Biochemist: What is the target, and where does our 73-residue minibinder sit?

Structural biologist: It is a fructokinase from Pseudomonadota. The site spans two helices, neighbouring strands and their loops. All structures and binding outcomes here are computed rather than measured.

Biochemist: The target sequence is: MGGLTHQIERLSTGARQIVALVGPPGAGKSTMAEAIVDGLNAGSPGRAAVLAMDGYHFDDAVLRTRGRLARKGAPDTFDVGGLAAMLLRLRQNTEDEIAVPVFDRGIEVSRAGAAFIPQTAQVVLVEGNYLLLDQAPWRGLAGLFDHSAIIRVSEAELRRRLRARWQHHGLSEDAIVAKLEENDLPNARFVYANSRAADSQVDGALPLTA

The starting binder is: LLEEYLEALEKGDKKKAIKLAEEILKEMGLNVTFNENSDRWNLKNFLTFLLMMISFYFFRKKKKEKKDDDDDD

Modelled complex:
């Protein structure tokens, strides 16, 4: 542990690192990102921060004008150019703090200026479904990450997790089946099939308790 | 294992450092594999991600609940 503590201290003396954490819905990337950041910040507030891809959803009015509202959450419904510009700005790290958007699940809207990434953050963890997608415009993000990790979860486990999520949200059985089979699972297959190789793979199954 | 890991890092032995990091994480119950052929591999990025995974291991229980919001819209 003494050697690992020393390595943590070295993070505070170098250039900011931007790390991508990729996975489809149900992979646990948001929960993992929060746990990582909380752990890194436990001894030093502001050492790490999260940037969520979901904050870069196009607004519903834009999606409606484009006829894409029914496919909200698909790869073409995100402001990738805005995300790329933010990643460049975060990499420069010349500002005391940088305001970032957050997607508000309660009102289904990306809220600009909703959170801040401080200059002290030596690690910025970017989490999202499509960050490694090997197609334009997402392909252009590849050079902006210092490390990329993909969370691997079997389709059976994703189905189990997502079914439980939709049941918790009160959807009818018919609505759950439709959401899973027409949206969530096809999206997961798409992400795994069309993402370029990550720098690491993380098994997203939780360890069994002893 | 940790002393061997730190020695591999100090000597710049990428293959050994990756193997030891995977072993350390596996003993913690985390199955992580590193892409040895990644063009972006360097010592700082590698250490950063290893420390991130260790942080996840210790803090994941505190965050386990309804915040599993990997929804895409």
């Amino acid at each position: 542990m003494g050697g690992l503590t020393h390595q943590i201290e070295r993070l505070s003396t170098g250039a900011r690192q931007i790390v991508a954490l990729v996975g489809p819905p149900g992979a646990g990337k948001s929960t993992m990102a929060e746990a990582i950041v909380d752990g890194l910040n436990a001894g030093s507030p502001g050492r790490a921060a999260v940037l969520a891809m979901d904050g870069y959803h196009f607004d519903d009015a834009v999606l409606r004008t484009r006829g894409r509202l029914a496919r909200k959450g698909a790869p073409d419904t995100f402001d990738v150019g805005g995300l790329a510009a933010m990643l460049l700005r975060l990499r420069q790290n010349t500002e005391d703090e940088i305001a970032v958007p957050v997607f508000d699940r309660g009102i289904e809207v990306s809220r600009a200026g909703a959170a801040f990434i401080p200059q002290t953050a030596q690690v910025v963890l970017v989490e999202g479904n499509y960050l490694l997608l090997d197609q334009a415009p997402w392909r252009g993000l590849a050079g902006l990450f210092d490390h990329s990790a993909i969370i691997r979860v079997s389709e059976a486990e994703l189905r189990r997790r997502l079914r439980a999520r939709w049941q918790h949200h009160g959807l009818s059985e018919d609505a759950i089946v439709a959401k899973l089979e027409e949206n969530d699972l096809p999206n997961a297959r798409f992400v795994y099939a069309n993402s370029r190789a990550a720098d690491s793979q993380v098994d997203g199954a939780l360890p069994l308790t002893a | 294992l940790l002393e061997e890991y730190l020695e591999a890092l100090e000597k710049g032995d990428k293959k050994k450092a990756i193997k030891l990091a995977e072993e350390i994480l596996k003993e913690m119950g985390l199955n992580v594999t590193f892409n040895e052929n990644s063009d972006r591999w360097n010592l700082k990025n590698f250490l950063t991600f290893l420390l991130m995974m260790i942080s996840f291991y210790f803090f994941r229980k505190k965050k386990k609940e309804k915040k599993d919001d990997d929804d895409d819209d």

Does swapping binder lysine 44 to histidine and aspartate 69 to glutamate leave affinity intact?

Structural biologist: Yes, predicted affinity is intact. Lys44 rests against target Gly14 and Gln17 and hydrogen-bonds to the Ala15 backbone. His44 bonds to the target's Thr13 backbone instead, perhaps compensating, while Glu69 loses a bond to target Ser30. The starting design remains the baseline, our best so far.

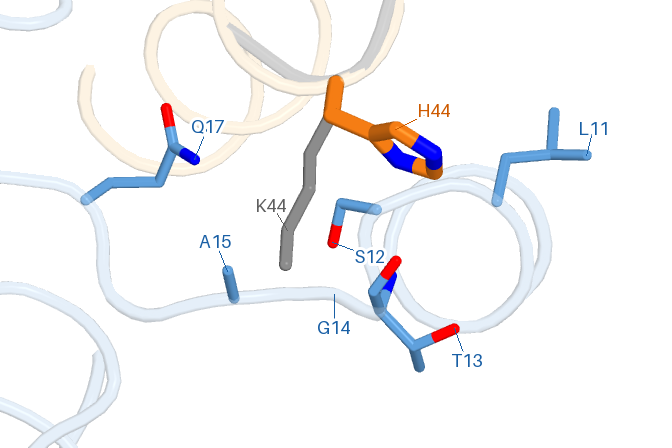
Lysine 44 (gray) to histidine (orange), with target residues including Thr13 and Gln17 in blue. These views use one predicted model apiece and draw its polar contacts as dashes; some don't hold up in repeat predictions, and the text doesn't count them.

Biochemist: Do asparagine 45 to aspartate and phenylalanine 49 to tyrosine make a better or worse binder?

Structural biologist: A worse one, as modelled. Tyr49 keeps the ring's packing and adds a hydrogen bond to target Ser200, but Asp45 loses contact with target Asp146, possibly through charge repulsion.

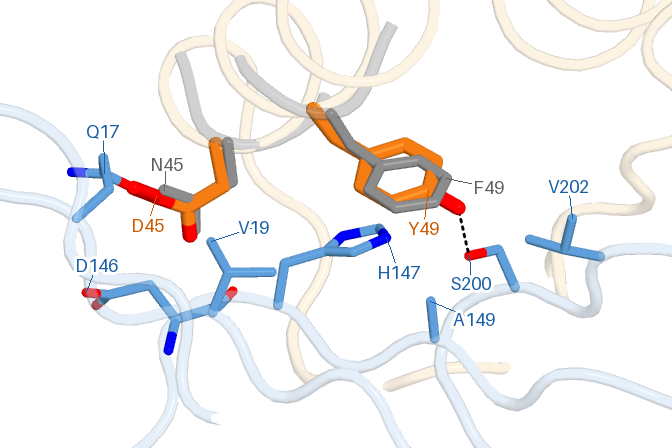
Phenylalanine 49 to tyrosine and asparagine 45 to aspartate, near target Asp146 and Ser200.

Biochemist: Evaluate leucine 2 to methionine, asparagine 31 to threonine and aspartate 71 to leucine.

Structural biologist: There is no discernible effect on predicted affinity. Met2 still touches target Leu4, and Leu71 trades target Arg105 for Arg165. Thr31 loses a side-chain bond to target Asp203 but keeps the backbone pairing, which may matter more.

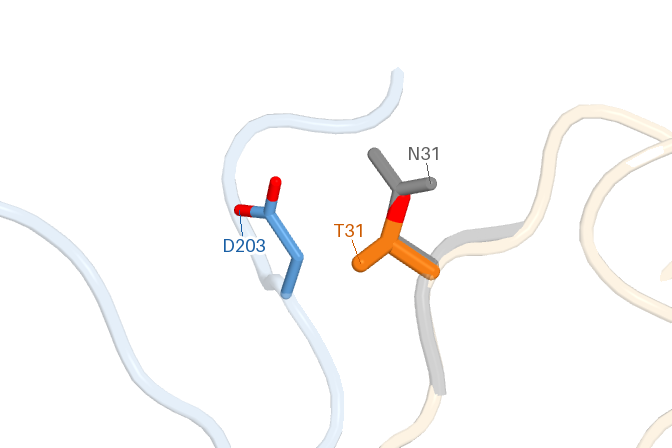
Asparagine 31 to threonine, beside target Asp203.

Biochemist: Is a candidate with asparagine 35 to leucine, lysine 44 to valine, phenylalanine 56 to proline and lysine 67 to glutamate worth pursuing?

Structural biologist: No, it is predicted to bind far worse, and has no reliable placement. Proline may disrupt the helix where Phe56 meets target Met32, Ala35 and Ile36, though any of these swaps could contribute.

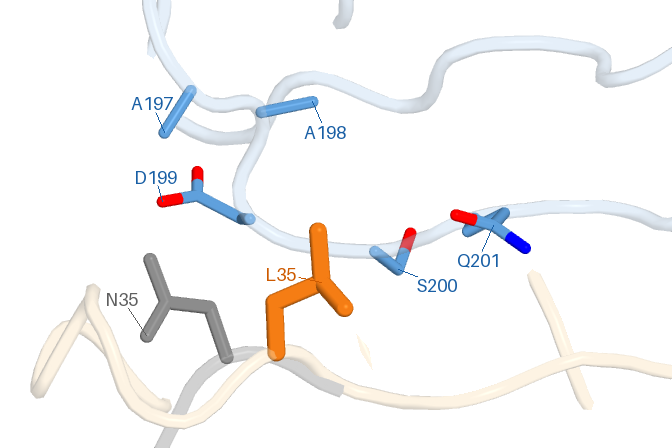
Asparagine 35 to leucine, near target Asp199.

Biochemist: Do threonine 33 to tyrosine, aspartate 70 to methionine and aspartate 73 to histidine weaken binding?

Structural biologist: No, predicted binding is about unchanged. Tyr33 preserves the backbone pairing with target Gln201. Both tail positions let go, including Asp70's salt bridge to target Lys29, suggesting the acidic tail contributes little.

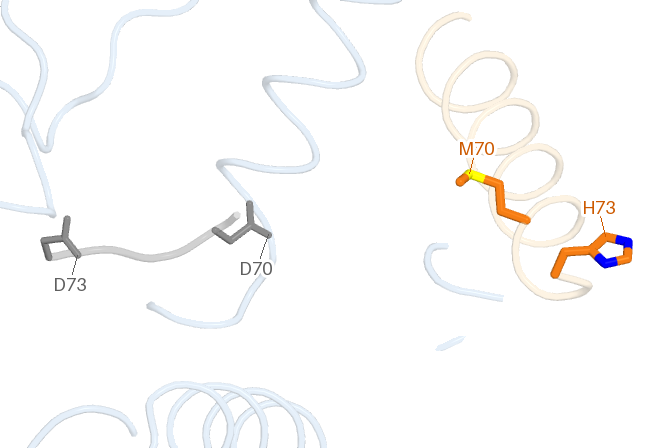
Aspartate 73 to histidine and aspartate 70 to methionine, with the old binder overlaid on the new pose and no target residue nearby.

Biochemist: Does affinity survive serine 55 to tryptophan, lysine 67 to asparagine, aspartate 71 to phenylalanine and aspartate 73 to lysine?

Structural biologist: Yes, computed affinity holds. Trp55 gives up serine's hydrogen bonds but still lies against target Gly39 and Leu40. Asn67 loses a salt bridge to target Glu34, while Lys73 gains one to target Asp54.

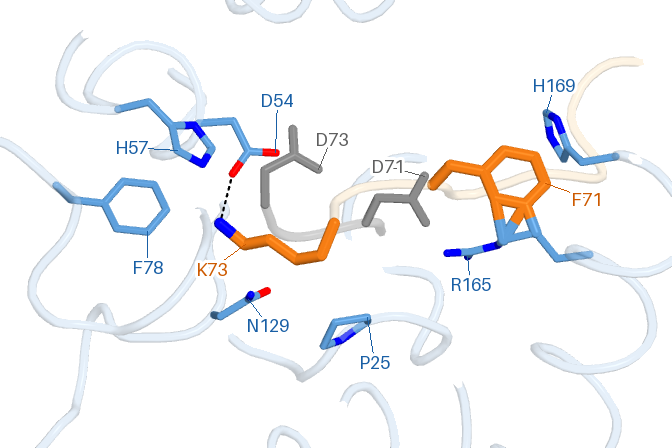
Aspartate 73 to lysine and aspartate 71 to phenylalanine, near target Asp54 and Arg165.

Biochemist: Is the binder better or worse with arginine 40 to asparagine and leucine 47 to phenylalanine?

Structural biologist: Neither; the prediction is comparable. Asn40 replaces a salt bridge to target Asp199 with hydrogen bonds to that residue and the Phe145 backbone. Phe47 reaches target Gln7, but binder Asn45 loses its bond to target Gln17.

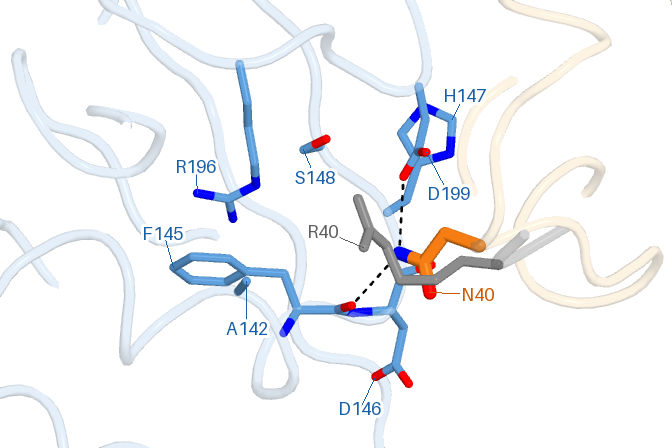
Arginine 40 to asparagine, near target Phe145 and Asp199.

Biochemist: Evaluate phenylalanine 49 to threonine, aspartate 68 to arginine and aspartate 72 to serine.

Structural biologist: Predicted affinity decreases. Phe49 covers target His147, Ala149 and Ser200, whereas the smaller threonine reaches only His147. Tail contacts fade too, but the tail's earlier tolerance makes the missing ring the likelier cause.

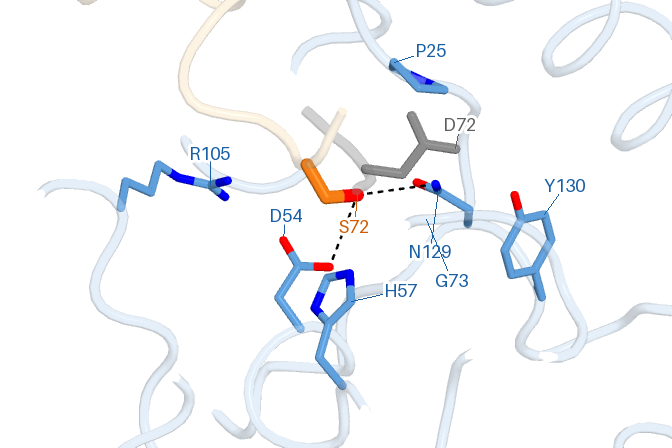
Aspartate 72 to serine, near target Pro25, Arg105 and Asn129.

Biochemist: Is it worth pursuing isoleucine 18 to lysine, asparagine 35 to threonine, methionine 53 to phenylalanine and phenylalanine 59 to tyrosine?

Structural biologist: No, modelled binding is worse. Phe53 adds contact with target Met32, but the binder shifts. Tyr59 leaves target Asp38, Gly39 and Ala42 for Ala35, and binder Ser55 loses its hydrogen bonds to that helix.

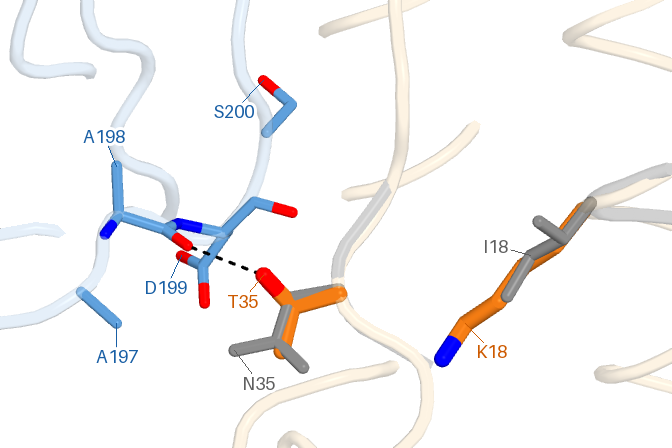
Asparagine 35 to threonine and isoleucine 18 to lysine, with target Ala198 and Asp199.

Biochemist: Do phenylalanine 49 to aspartate, arginine 60 to lysine, lysine 67 to glutamine and aspartate 72 to lysine weaken binding?

Structural biologist: Yes, predicted binding is far weaker. The binder moves, and none of the new residues holds a steady contact. A carboxylate probably suits the ring's site poorly, since burying charge is costly.

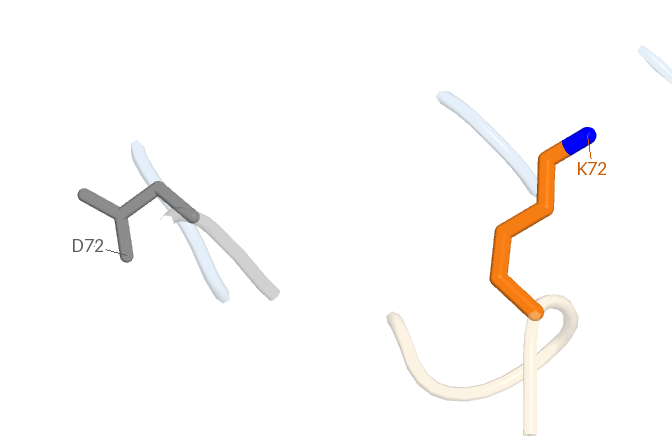
Aspartate 72 to lysine, with the old binder overlaid on the new pose and no target residue nearby.

Biochemist: Do serine 38 to arginine, phenylalanine 49 to methionine, leucine 51 to methionine and methionine 52 to phenylalanine leave affinity intact?

Structural biologist: No, predicted affinity drops sharply. Arg38 gains a salt bridge to target Asp199, and Phe52 adds target Leu40 and Val123. Yet Met49 loses target Ser200, and the binder's strand loses packing against target Val202 and His147. The bulkier Phe52 may wedge the surfaces apart.

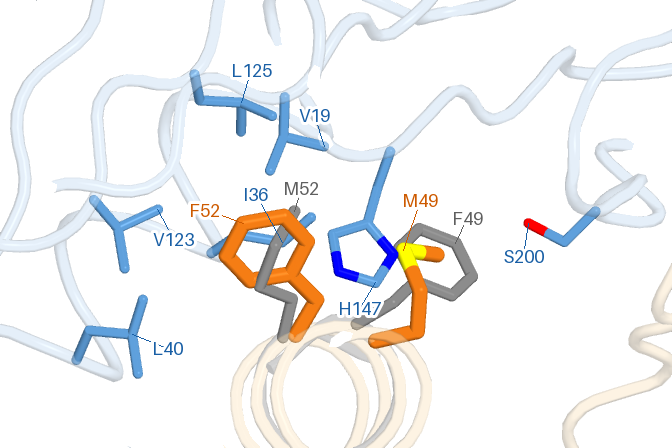
Methionine 52 to phenylalanine and phenylalanine 49 to methionine, near target Val19, Ile36 and His147.

Biochemist: Do leucine 6 to tyrosine and valine 32 to tyrosine make a better or worse binder?

Structural biologist: A far worse one, by prediction. Val32 fits against target Val202, where tyrosine might crowd the paired strands, but the new pose is too uncertain to tell.

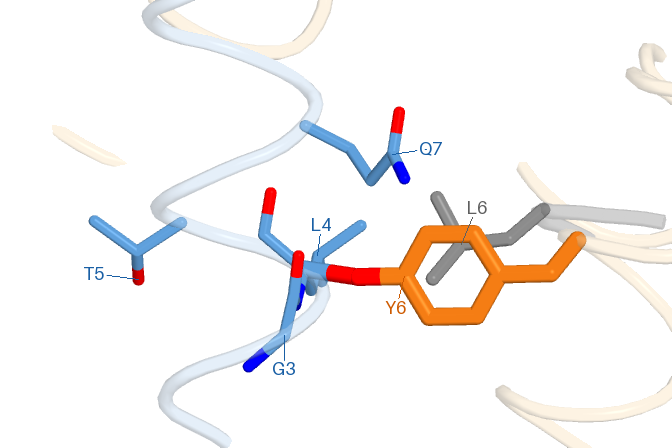
Leucine 6 to tyrosine, near target Leu4 and Gln7.

Biochemist: Evaluate lysine 44 to arginine and leucine 51 to glutamate.

Structural biologist: Predicted affinity increases, and this candidate becomes the baseline. Arg44, richer in hydrogen-bond donors, bonds to the target backbone at Ser12 and Thr13 as well as Ala15. Glu51 keeps leucine's contact with target Ile8 and forms a salt bridge with target Arg47, despite the target's nearby Glu9. Either swap could supply the gain.

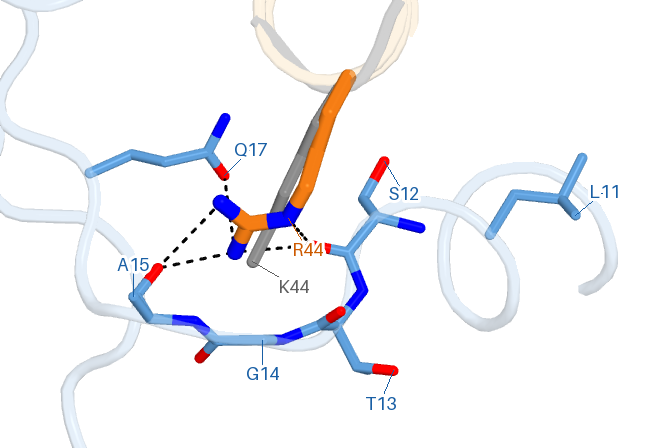
Lysine 44 to arginine, near target Ser12, Thr13 and Ala15.

Biochemist: From there, are glutamate 51 to serine and methionine 52 to tryptophan worth pursuing?

Structural biologist: No, expected binding is far worse. Ser51 forfeits the bridge to target Arg47, and Trp52 trades target Leu125 for Leu40 and Val123. Binder Phe34 and Ser55 also lose contacts, again suggesting that a rigid ring fits less well than flexible methionine.

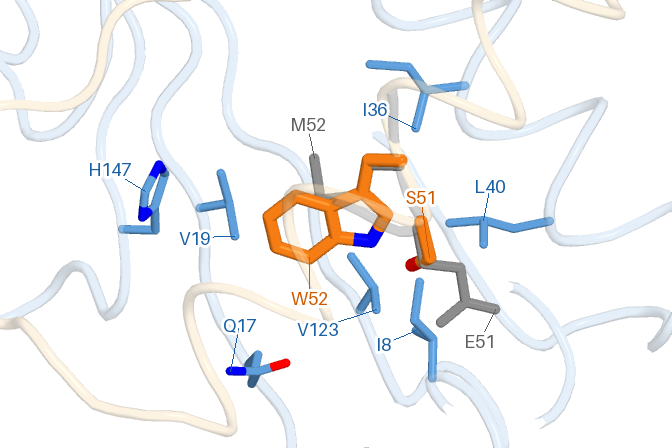
Methionine 52 to tryptophan and glutamate 51 to serine, near target Ile8, Val19 and Ile36.

Biochemist: Do glycine 12 to leucine, methionine 28 to leucine and phenylalanine 56 to tyrosine make a weaker binder?

Structural biologist: No, a stronger one is predicted, so all three join the baseline. Tyr56 meets target Met32, Ala35 and Ile36 just as phenylalanine does, and neither leucine steadily touches the target. The contacts don't explain this gain.

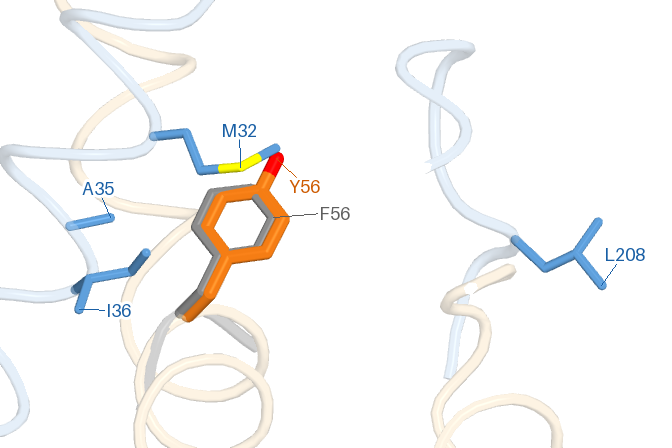
Phenylalanine 56 to tyrosine, near target Met32, Ala35 and Ile36.

Biochemist: Is affinity intact after tyrosine 5 to phenylalanine, arginine 40 to asparagine, asparagine 42 to threonine and phenylalanine 59 to methionine?

Structural biologist: Predicted affinity actually increases, making this the baseline. Asn40 exchanges the salt bridge to target Asp199 for a hydrogen bond and adds one to the Asp146 backbone. Met59 keeps most of the ring's contacts, while Phe5 and Thr42 stay off the target. Asn40 also appears in an earlier, neutral candidate, so credit is uncertain.

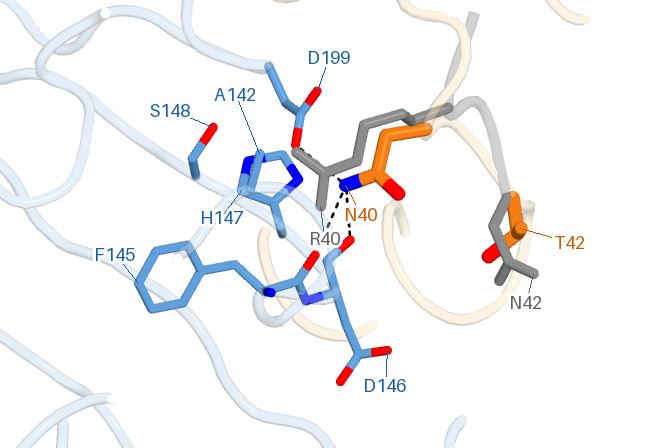
Arginine 40 to asparagine and asparagine 42 to threonine, with target Phe145, Asp146 and Asp199.

Biochemist: Is the binder better or worse with phenylalanine 34 to threonine, glutamate 51 to tryptophan, isoleucine 54 to tryptophan and serine 55 to valine?

Structural biologist: Far worse, as modelled. Thr34 hydrogen-bonds to target Ser200 but loses the ring's packing there and on His147. Trp51 cannot form the salt bridge to target Arg47, and binder Arg44 loses its bonds to target Ser12 and Thr13.

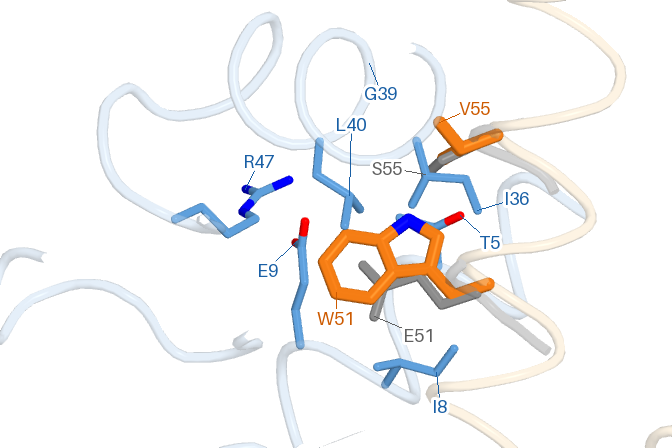
Glutamate 51 to tryptophan and serine 55 to valine, near target Ile8, Leu40 and Arg47.

Biochemist: Which design is best overall?

Structural biologist: The one carrying Phe5, Leu12, Leu28, Asn40, Thr42, Arg44, Glu51, Tyr56 and Met59. It is predicted to bind far better than the start, with a confidently modelled interface.

Its sequence is: LLEEFLEALEKLDKKKAIKLAEEILKELGLNVTFNENSDNWTLRNFLTFLEMMISYYFMRKKKKEKKDDDDDD

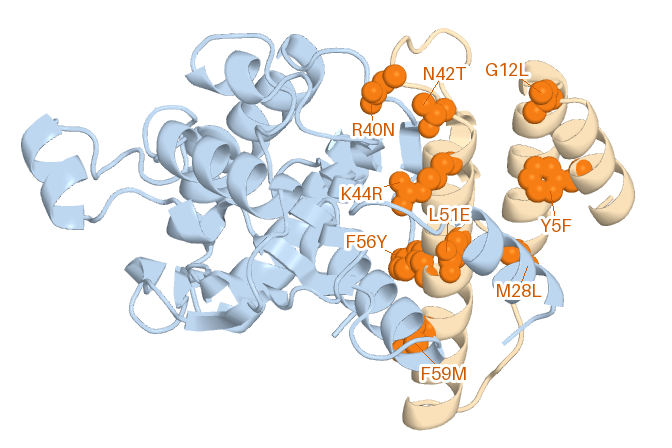
The final complex, with target pale blue, binder pale orange and changed side chains as orange spheres.

Biochemist: So what does this target want from a binder?

Structural biologist: The predictions favor a binder strand whose backbone pairs with target Asp199, Gln201 and Asp203, with compact Val32 and aromatic Phe34 packing alongside. On the binder's helix, they favor Phe49 over target His147 and Ala149, flexible Met52 against target Val19, Ile36 and Leu125, and an aromatic residue at 56 against target Met32.

Around that core they favor polar partners: Arg44 for the target backbone from Ser12 to Ala15, Glu51 for target Arg47, and Asn40 for target Asp199. The acidic tail appears to matter little.

They argue against replacing binder Phe49, placing large rings at 32 or 52, putting proline at 56, or giving up Glu51. Because the swaps come in groups, each preference remains an inference.